Q: The target is ferrous iron transport protein A from Campylobacterota: MLLHELNIGETAVIDVIHAVGSLKRRLCSLGLAEKESVCVKHYGLFRSTVQVMTESSFIALRKAEAECIEVHKIA

The starting nanobody, numbered sequentially, is: QVQLVESGGGLVQAGGSLRLSCAASGFTYDIDAMGWYRQAPGKQRELVAAINSGGDANYADFVEGRFTISRGNAKNTVYLQMNSLSVEDTAVYYCATEFVDDGYKYYRYWGQGTQVTVSS

The two are predicted to dock like this:
């Protein structure tokens, strides 16, 4: 499933990041890397943005960025 | 300087129509979505309609096809066409914008609101 498909309060593990190059490196520096956990805290209008907590950061992603991130939920 | 300029509110009889407009200016970053909220006395502010940068629109269930949000030809302008108004639509209507900056920080800005009063 994709990152922006999570419900508020759900925690997931990142399986695949389909970004390459500098974008992938920037996401990784914010704690968005494969095998890392992420928790959805808020959505913007129409889920056009998603606000997430990583182990290191609280950040907002646009839908286009979140669509590049595959996850699986953990209970 | 960021500004949201709202217009089009007023007094209307039930069954009537109003068109609200909002123009946003002074933003350094692209606006990701614009929308309308409303707040009636004693109630929480609630989403009415929103439109994203791609032109996709969404509406609250209570709108029931009576309102239409659209983008204007001018950059960062939206309209809310409100038809078949009832007294339950009486509220202050607020324009809102949201965006994400280069540091992955979320921002939302509000207008000052425009009063819509529907008389029976």

A: All structures and binding effects discussed here are predicted by computation, not measured.

Q: What happens with E98->N and Y104->S in the nanobody?

A: This mutant is inferior by the score. In the parent sequence, E98 hydrogen-bonds to the target's S48 and L45 backbone, while Y104 lies against target R26, L30 and I59 through L61. The shorter side chains probably reach less of this surface, but no reliable pose emerges.

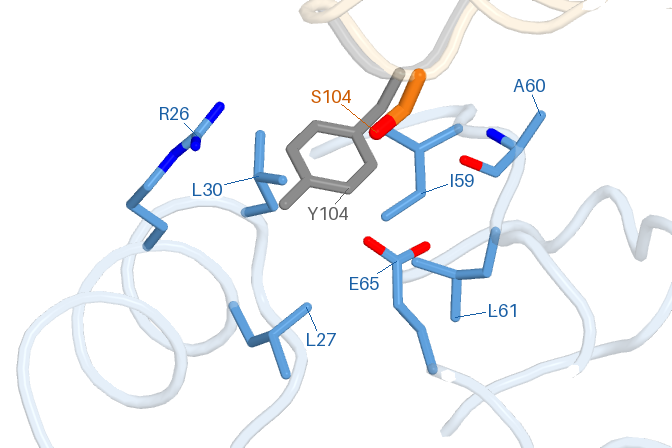
Y104->S overlaid on the parent pose near target R26, L30 and I59, with the old side chain gray, the new one orange and target residues blue. Dashes in these pictures mark polar contacts in a single prediction; the discussion ignores those that don't recur across predictions.

Q: What about V100->Q with D102->I?

A: The modelled interface deteriorates sharply. V100 rests against target T49, A60 and R62, and D102's backbone bonds to target R26. Glutamine may suit that spot less than a nonpolar side chain, though the mutant cannot be placed with confidence.

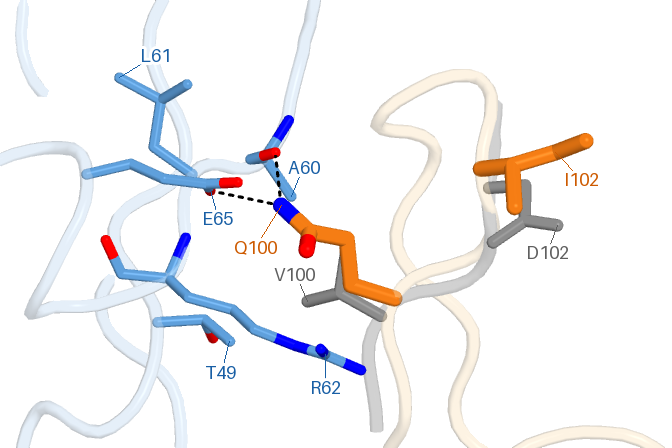
V100->Q and D102->I beside target T49, A60 and R62.

Q: And D102->V with Y104->V?

A: It is far inferior by the score. Its binding mode is unresolved, but valine lacks the broad ring that Y104 spreads over the target, and losing the charge at 102 could also disturb the binder's CDR3 loop.

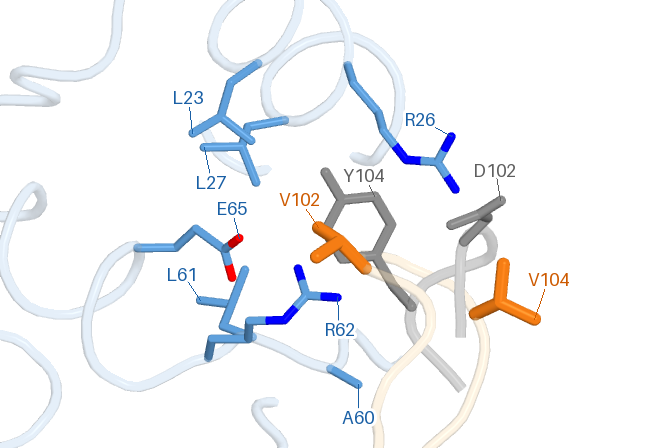
D102->V and Y104->V near target R26, A60 and L61.

Q: How do E98->Y and Y104->I fare?

A: The modelled interface deteriorates greatly, leaving no dependable pose. Tyrosine may be too bulky where E98 meets the target loop at G44 and L45, and isoleucine may be a poor substitute for a flat ring.

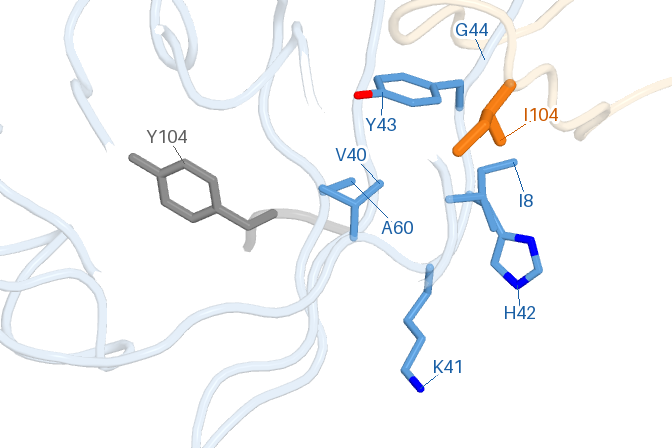
Y104->I overlaid on the parent pose, with target V40 through G44 and A60.

Q: Suppose D32->E accompanies V100->Y?

A: By the score, that is inferior. Binder D32 forms a salt bridge with target R62, which V100 also touches. Glutamate keeps the charge but lengthens the side chain, and tyrosine adds bulk, so crowding is possible, although the new contacts are uncertain.

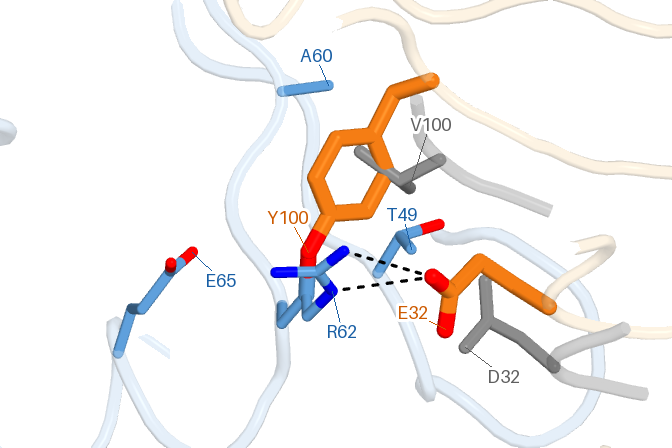
D32->E and V100->Y near target T49, A60 and R62.

Q: What do A50->I and Y104->M do?

A: The modelled interface deteriorates. The small A50 sits against target L45 and F46, where isoleucine might fit poorly, and flexible methionine may not reproduce Y104's packing. Without a trustworthy pose, both ideas are tentative.

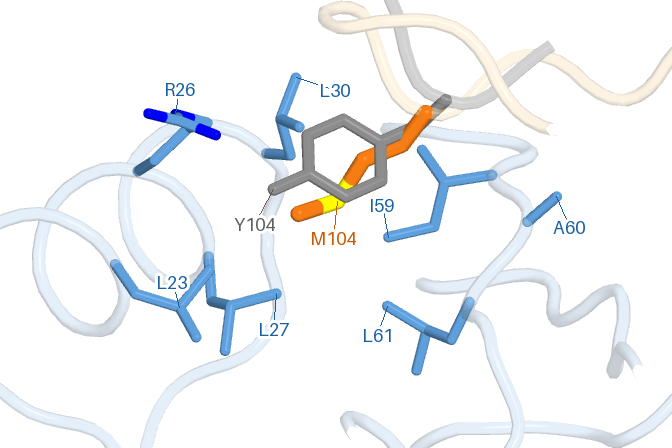
Y104->M near target R26, L30, I59 and L61.

Q: How about A57->P and N58->D in CDR2?

A: The score is essentially unchanged, so the starting design remains the parent sequence. Before and after, position 57 only grazes target F46 and position 58 leans on it.

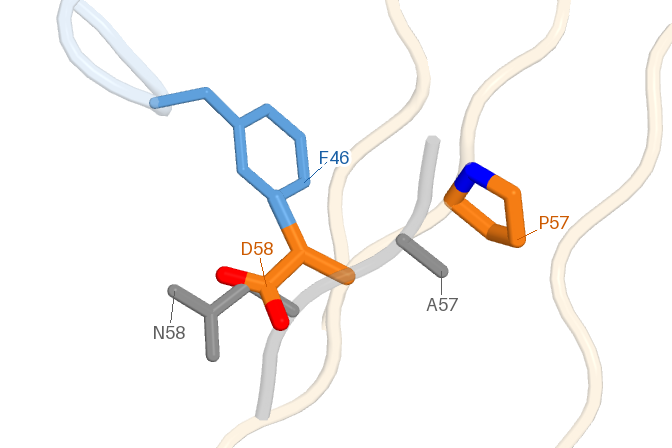
A57->P and N58->D beside target F46.

Q: What comes of V100->I with R108->E?

A: The modelled interface improves greatly, and this becomes the parent sequence. Isoleucine keeps valine's contacts and also reaches target L61, suggesting that one extra carbon fills available space. E108 settles against target L45, which arginine only skims.

Nearby, binder A33 and Y37 shift their packing from target L45 to F46, Y37 gains a hydrogen bond to the L45 backbone, and binder L47 leaves L45. Either replacement, or both, could account for the gain.

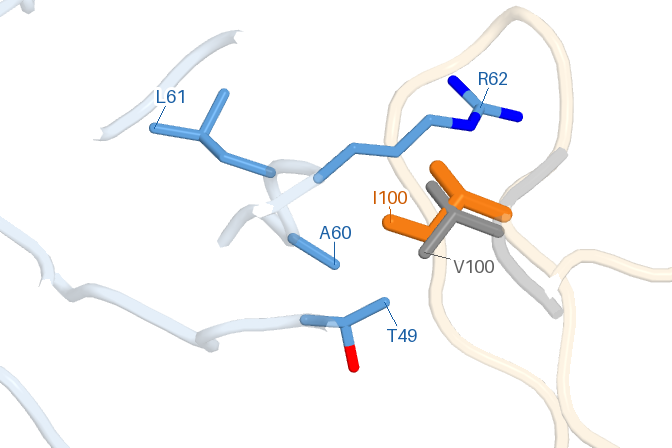
V100->I with target T49, A60, L61 and R62.

Q: From there, what about M34->E and Y106->F?

A: This mutant is inferior by the score. Phenylalanine lacks tyrosine's hydroxyl, and position 106 loses its hydrogen bond to the target's L45 backbone while trading target G44 for A60. Binder Y37 also loses its bond to L45. Position 34 hardly meets the target, but it usually faces a nanobody's core, where a charge could be costly.

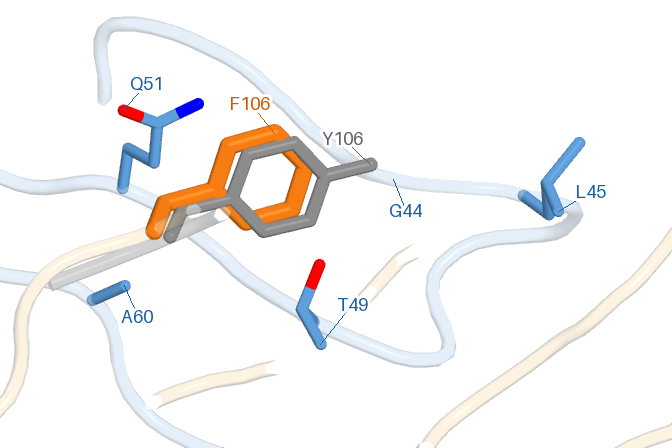
Y106->F near target G44, L45, Q51 and A60.

Q: And A33->Y together with I100->W?

A: The modelled interface deteriorates severely, with no credible placement of the binder. In the parent sequence, A33 touches target F46, and I100 fits against target T49 and A60 through R62. Both replacements add bulk, and tryptophan may well exceed the room available.

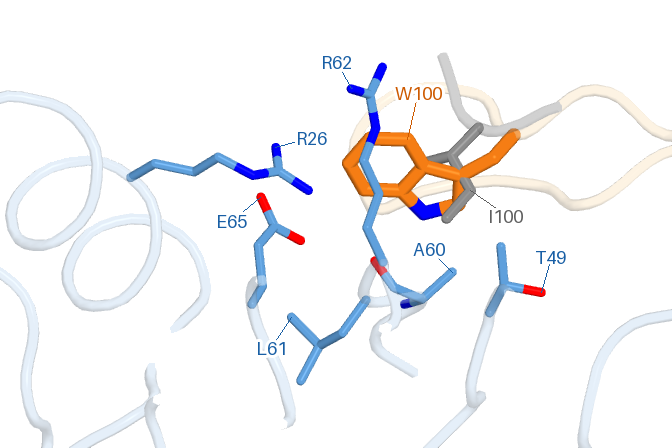
I100->W near target T49, A60, L61 and R62.

Q: What is the effect of A33->M with E98->V?

A: The mutant is about level by the score and is not kept. Valine gives up E98's hydrogen bonds to target L45 and S48 but lies against L45 and F46, while methionine keeps the F46 contact and extends to S48. Added packing may offset the lost bonds.

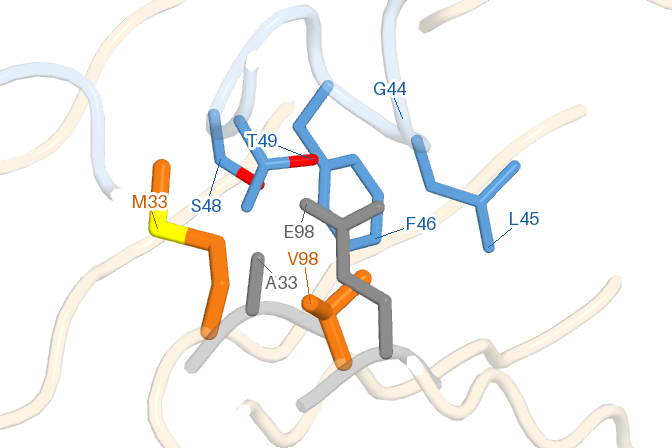
A33->M and E98->V beside target L45, F46 and S48.

Q: How does A33->Y do alongside K105->T?

A: It is superior by the score, and both replacements enter the parent sequence. Y33, in CDR1, covers target S48 as well as F46, whereas position 105 goes from brushing target A60 to having no stable contact. The gain comes despite losing the salt bridge from binder D32 to target R62. Aromatic packing on F46 is a plausible cause, though T105 may contribute. The result also points toward tryptophan as the problem in the earlier pairing.

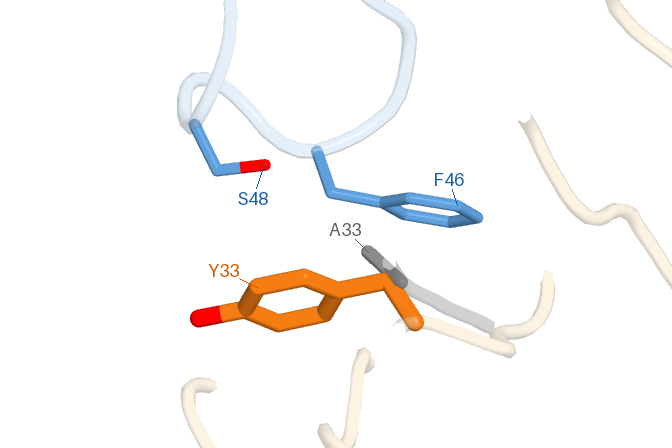
A33->Y beside target F46 and S48.

Q: What follows from A50->V and Y106->S?

A: There is a large deterioration in the modelled interface. Valine still meets target F46, but serine retains little of Y106's contact with target G44, Q51 and A60 and loses the bond to the L45 backbone. Binder E98 also loses its bond to target S48. Serine seems too short to span this surface, and the return of D32's salt bridge does not compensate.

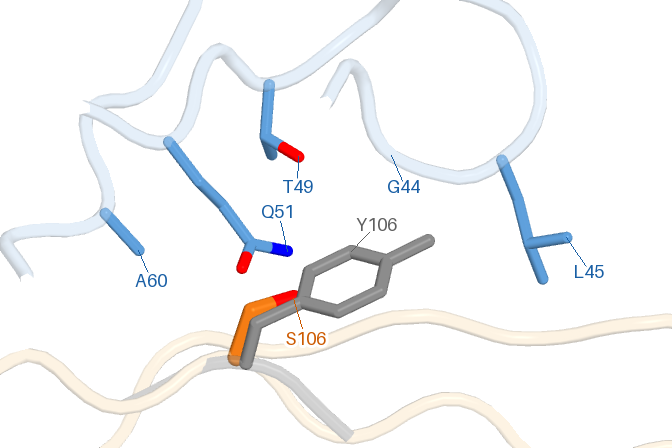
Y106->S near target G44, L45, Q51 and A60.

Q: What about I100->L with Y104->V?

A: By the score, it is far inferior. Leucine, branched differently from isoleucine, loses target T49 and the backbone hydrogen bond to target R62. V104 makes no lasting contact, whereas Y104 touches target L30, I59 and L61 and pairs backbone to backbone with A60. These side chains may hold CDR3 in position against the target strand.

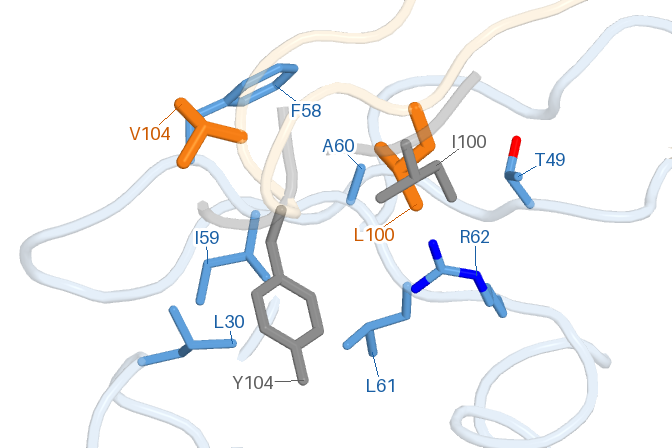
I100->L and Y104->V near target L30, T49 and I59 through R62.

Q: And E98->L with the reversion E108->R?

A: The modelled interface deteriorates markedly, and no convincing pose remains. Leucine cannot make E98's side-chain bonds to target S48, T49 and the L45 backbone, while arginine may forfeit E108's contact with L45. Since valine at 98 is tolerated in another pairing, lost hydrogen bonds may not be the whole explanation.

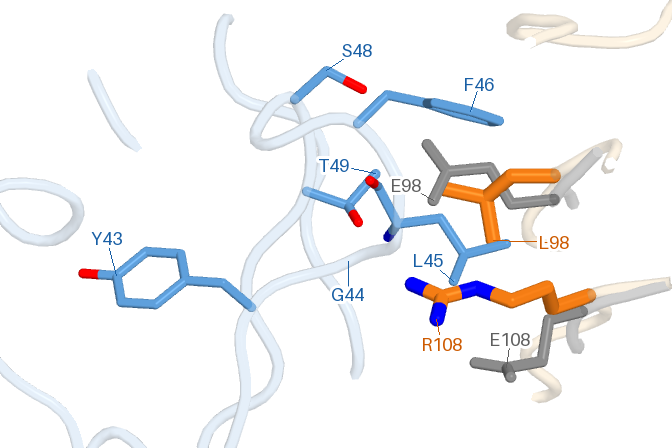
E98->L and E108->R overlaid on the parent pose near target L45, F46, S48 and T49.

Q: Where do Y33->I and I100->Q lead?

A: To a mutant that is much inferior by the score. I33 keeps target F46 but loses S48. Q100 adds hydrogen bonds to target R62 and the A60 backbone, yet gives up T49 and L61. The new bonds may not repay the lost packing and the cost of removing water from an amide.

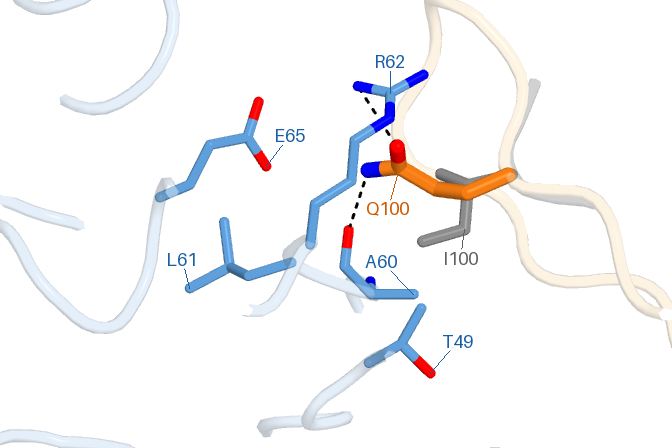
I100->Q with target T49, A60, L61 and R62.

Q: What do M34->E and Y106->F do in the current parent sequence?

A: Here the modelled interface deteriorates greatly. F106 keeps target Q51 and A60 but loses G44, and both it and binder Y37 again lose their bonds to the target's L45 backbone. Binder E98 also parts from target F46 and S48. This suggests that Y106's hydroxyl helps organize the loop contacts, though its effect cannot be separated from that of E34.

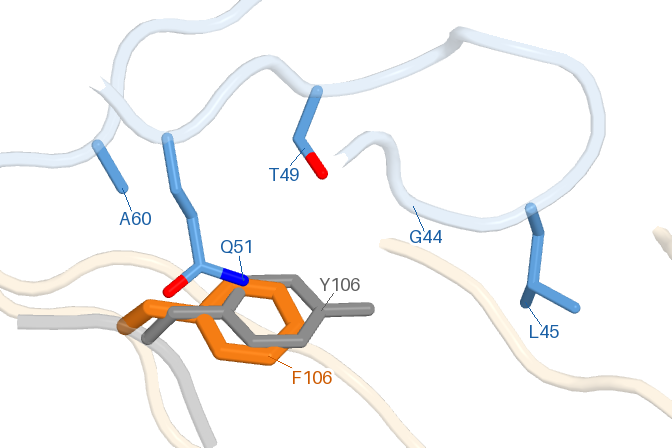
Y106->F beside target G44, L45, Q51 and A60.

Q: Which design is best overall?

A: The one carrying A33->Y, V100->I, K105->T and R108->E. It is far superior to the start by the score, with moderate confidence in its predicted interface: QVQLVESGGGLVQAGGSLRLSCAASGFTYDIDYMGWYRQAPGKQRELVAAINSGGDANYADFVEGRFTISRGNAKNTVYLQMNSLSVEDTAVYYCATEFIDDGYTYYEYWGQGTQVTVSS

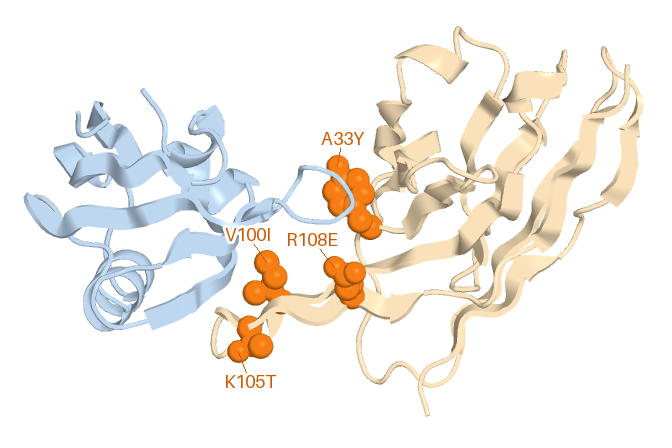
The final complex, with the target pale blue, the binder pale orange and side chains that differ from the start as orange spheres.

Q: What does this target want from a binder?

A: Replacements come in pairs throughout, so preferences at single positions are inferences. Along the target's I59 to R62 strand, the predictions favor isoleucine at binder position 100 and tyrosine at 104, each combining packing with a backbone hydrogen bond.

Around the target's G44 to S48 loop, they favor a binder tyrosine at 33 against F46, glutamate at 108 against L45, and hydrogen bonds from binder Y37, E98 and Y106 to the L45 backbone. Valine at 98 is tolerated alongside M33, and the D32 salt bridge appears dispensable.

The predictions disfavor mutants with large aromatics, glutamine or leucine at 100, nonaromatic residues at 104, serine at 106, or phenylalanine at 106 paired with glutamate at 34.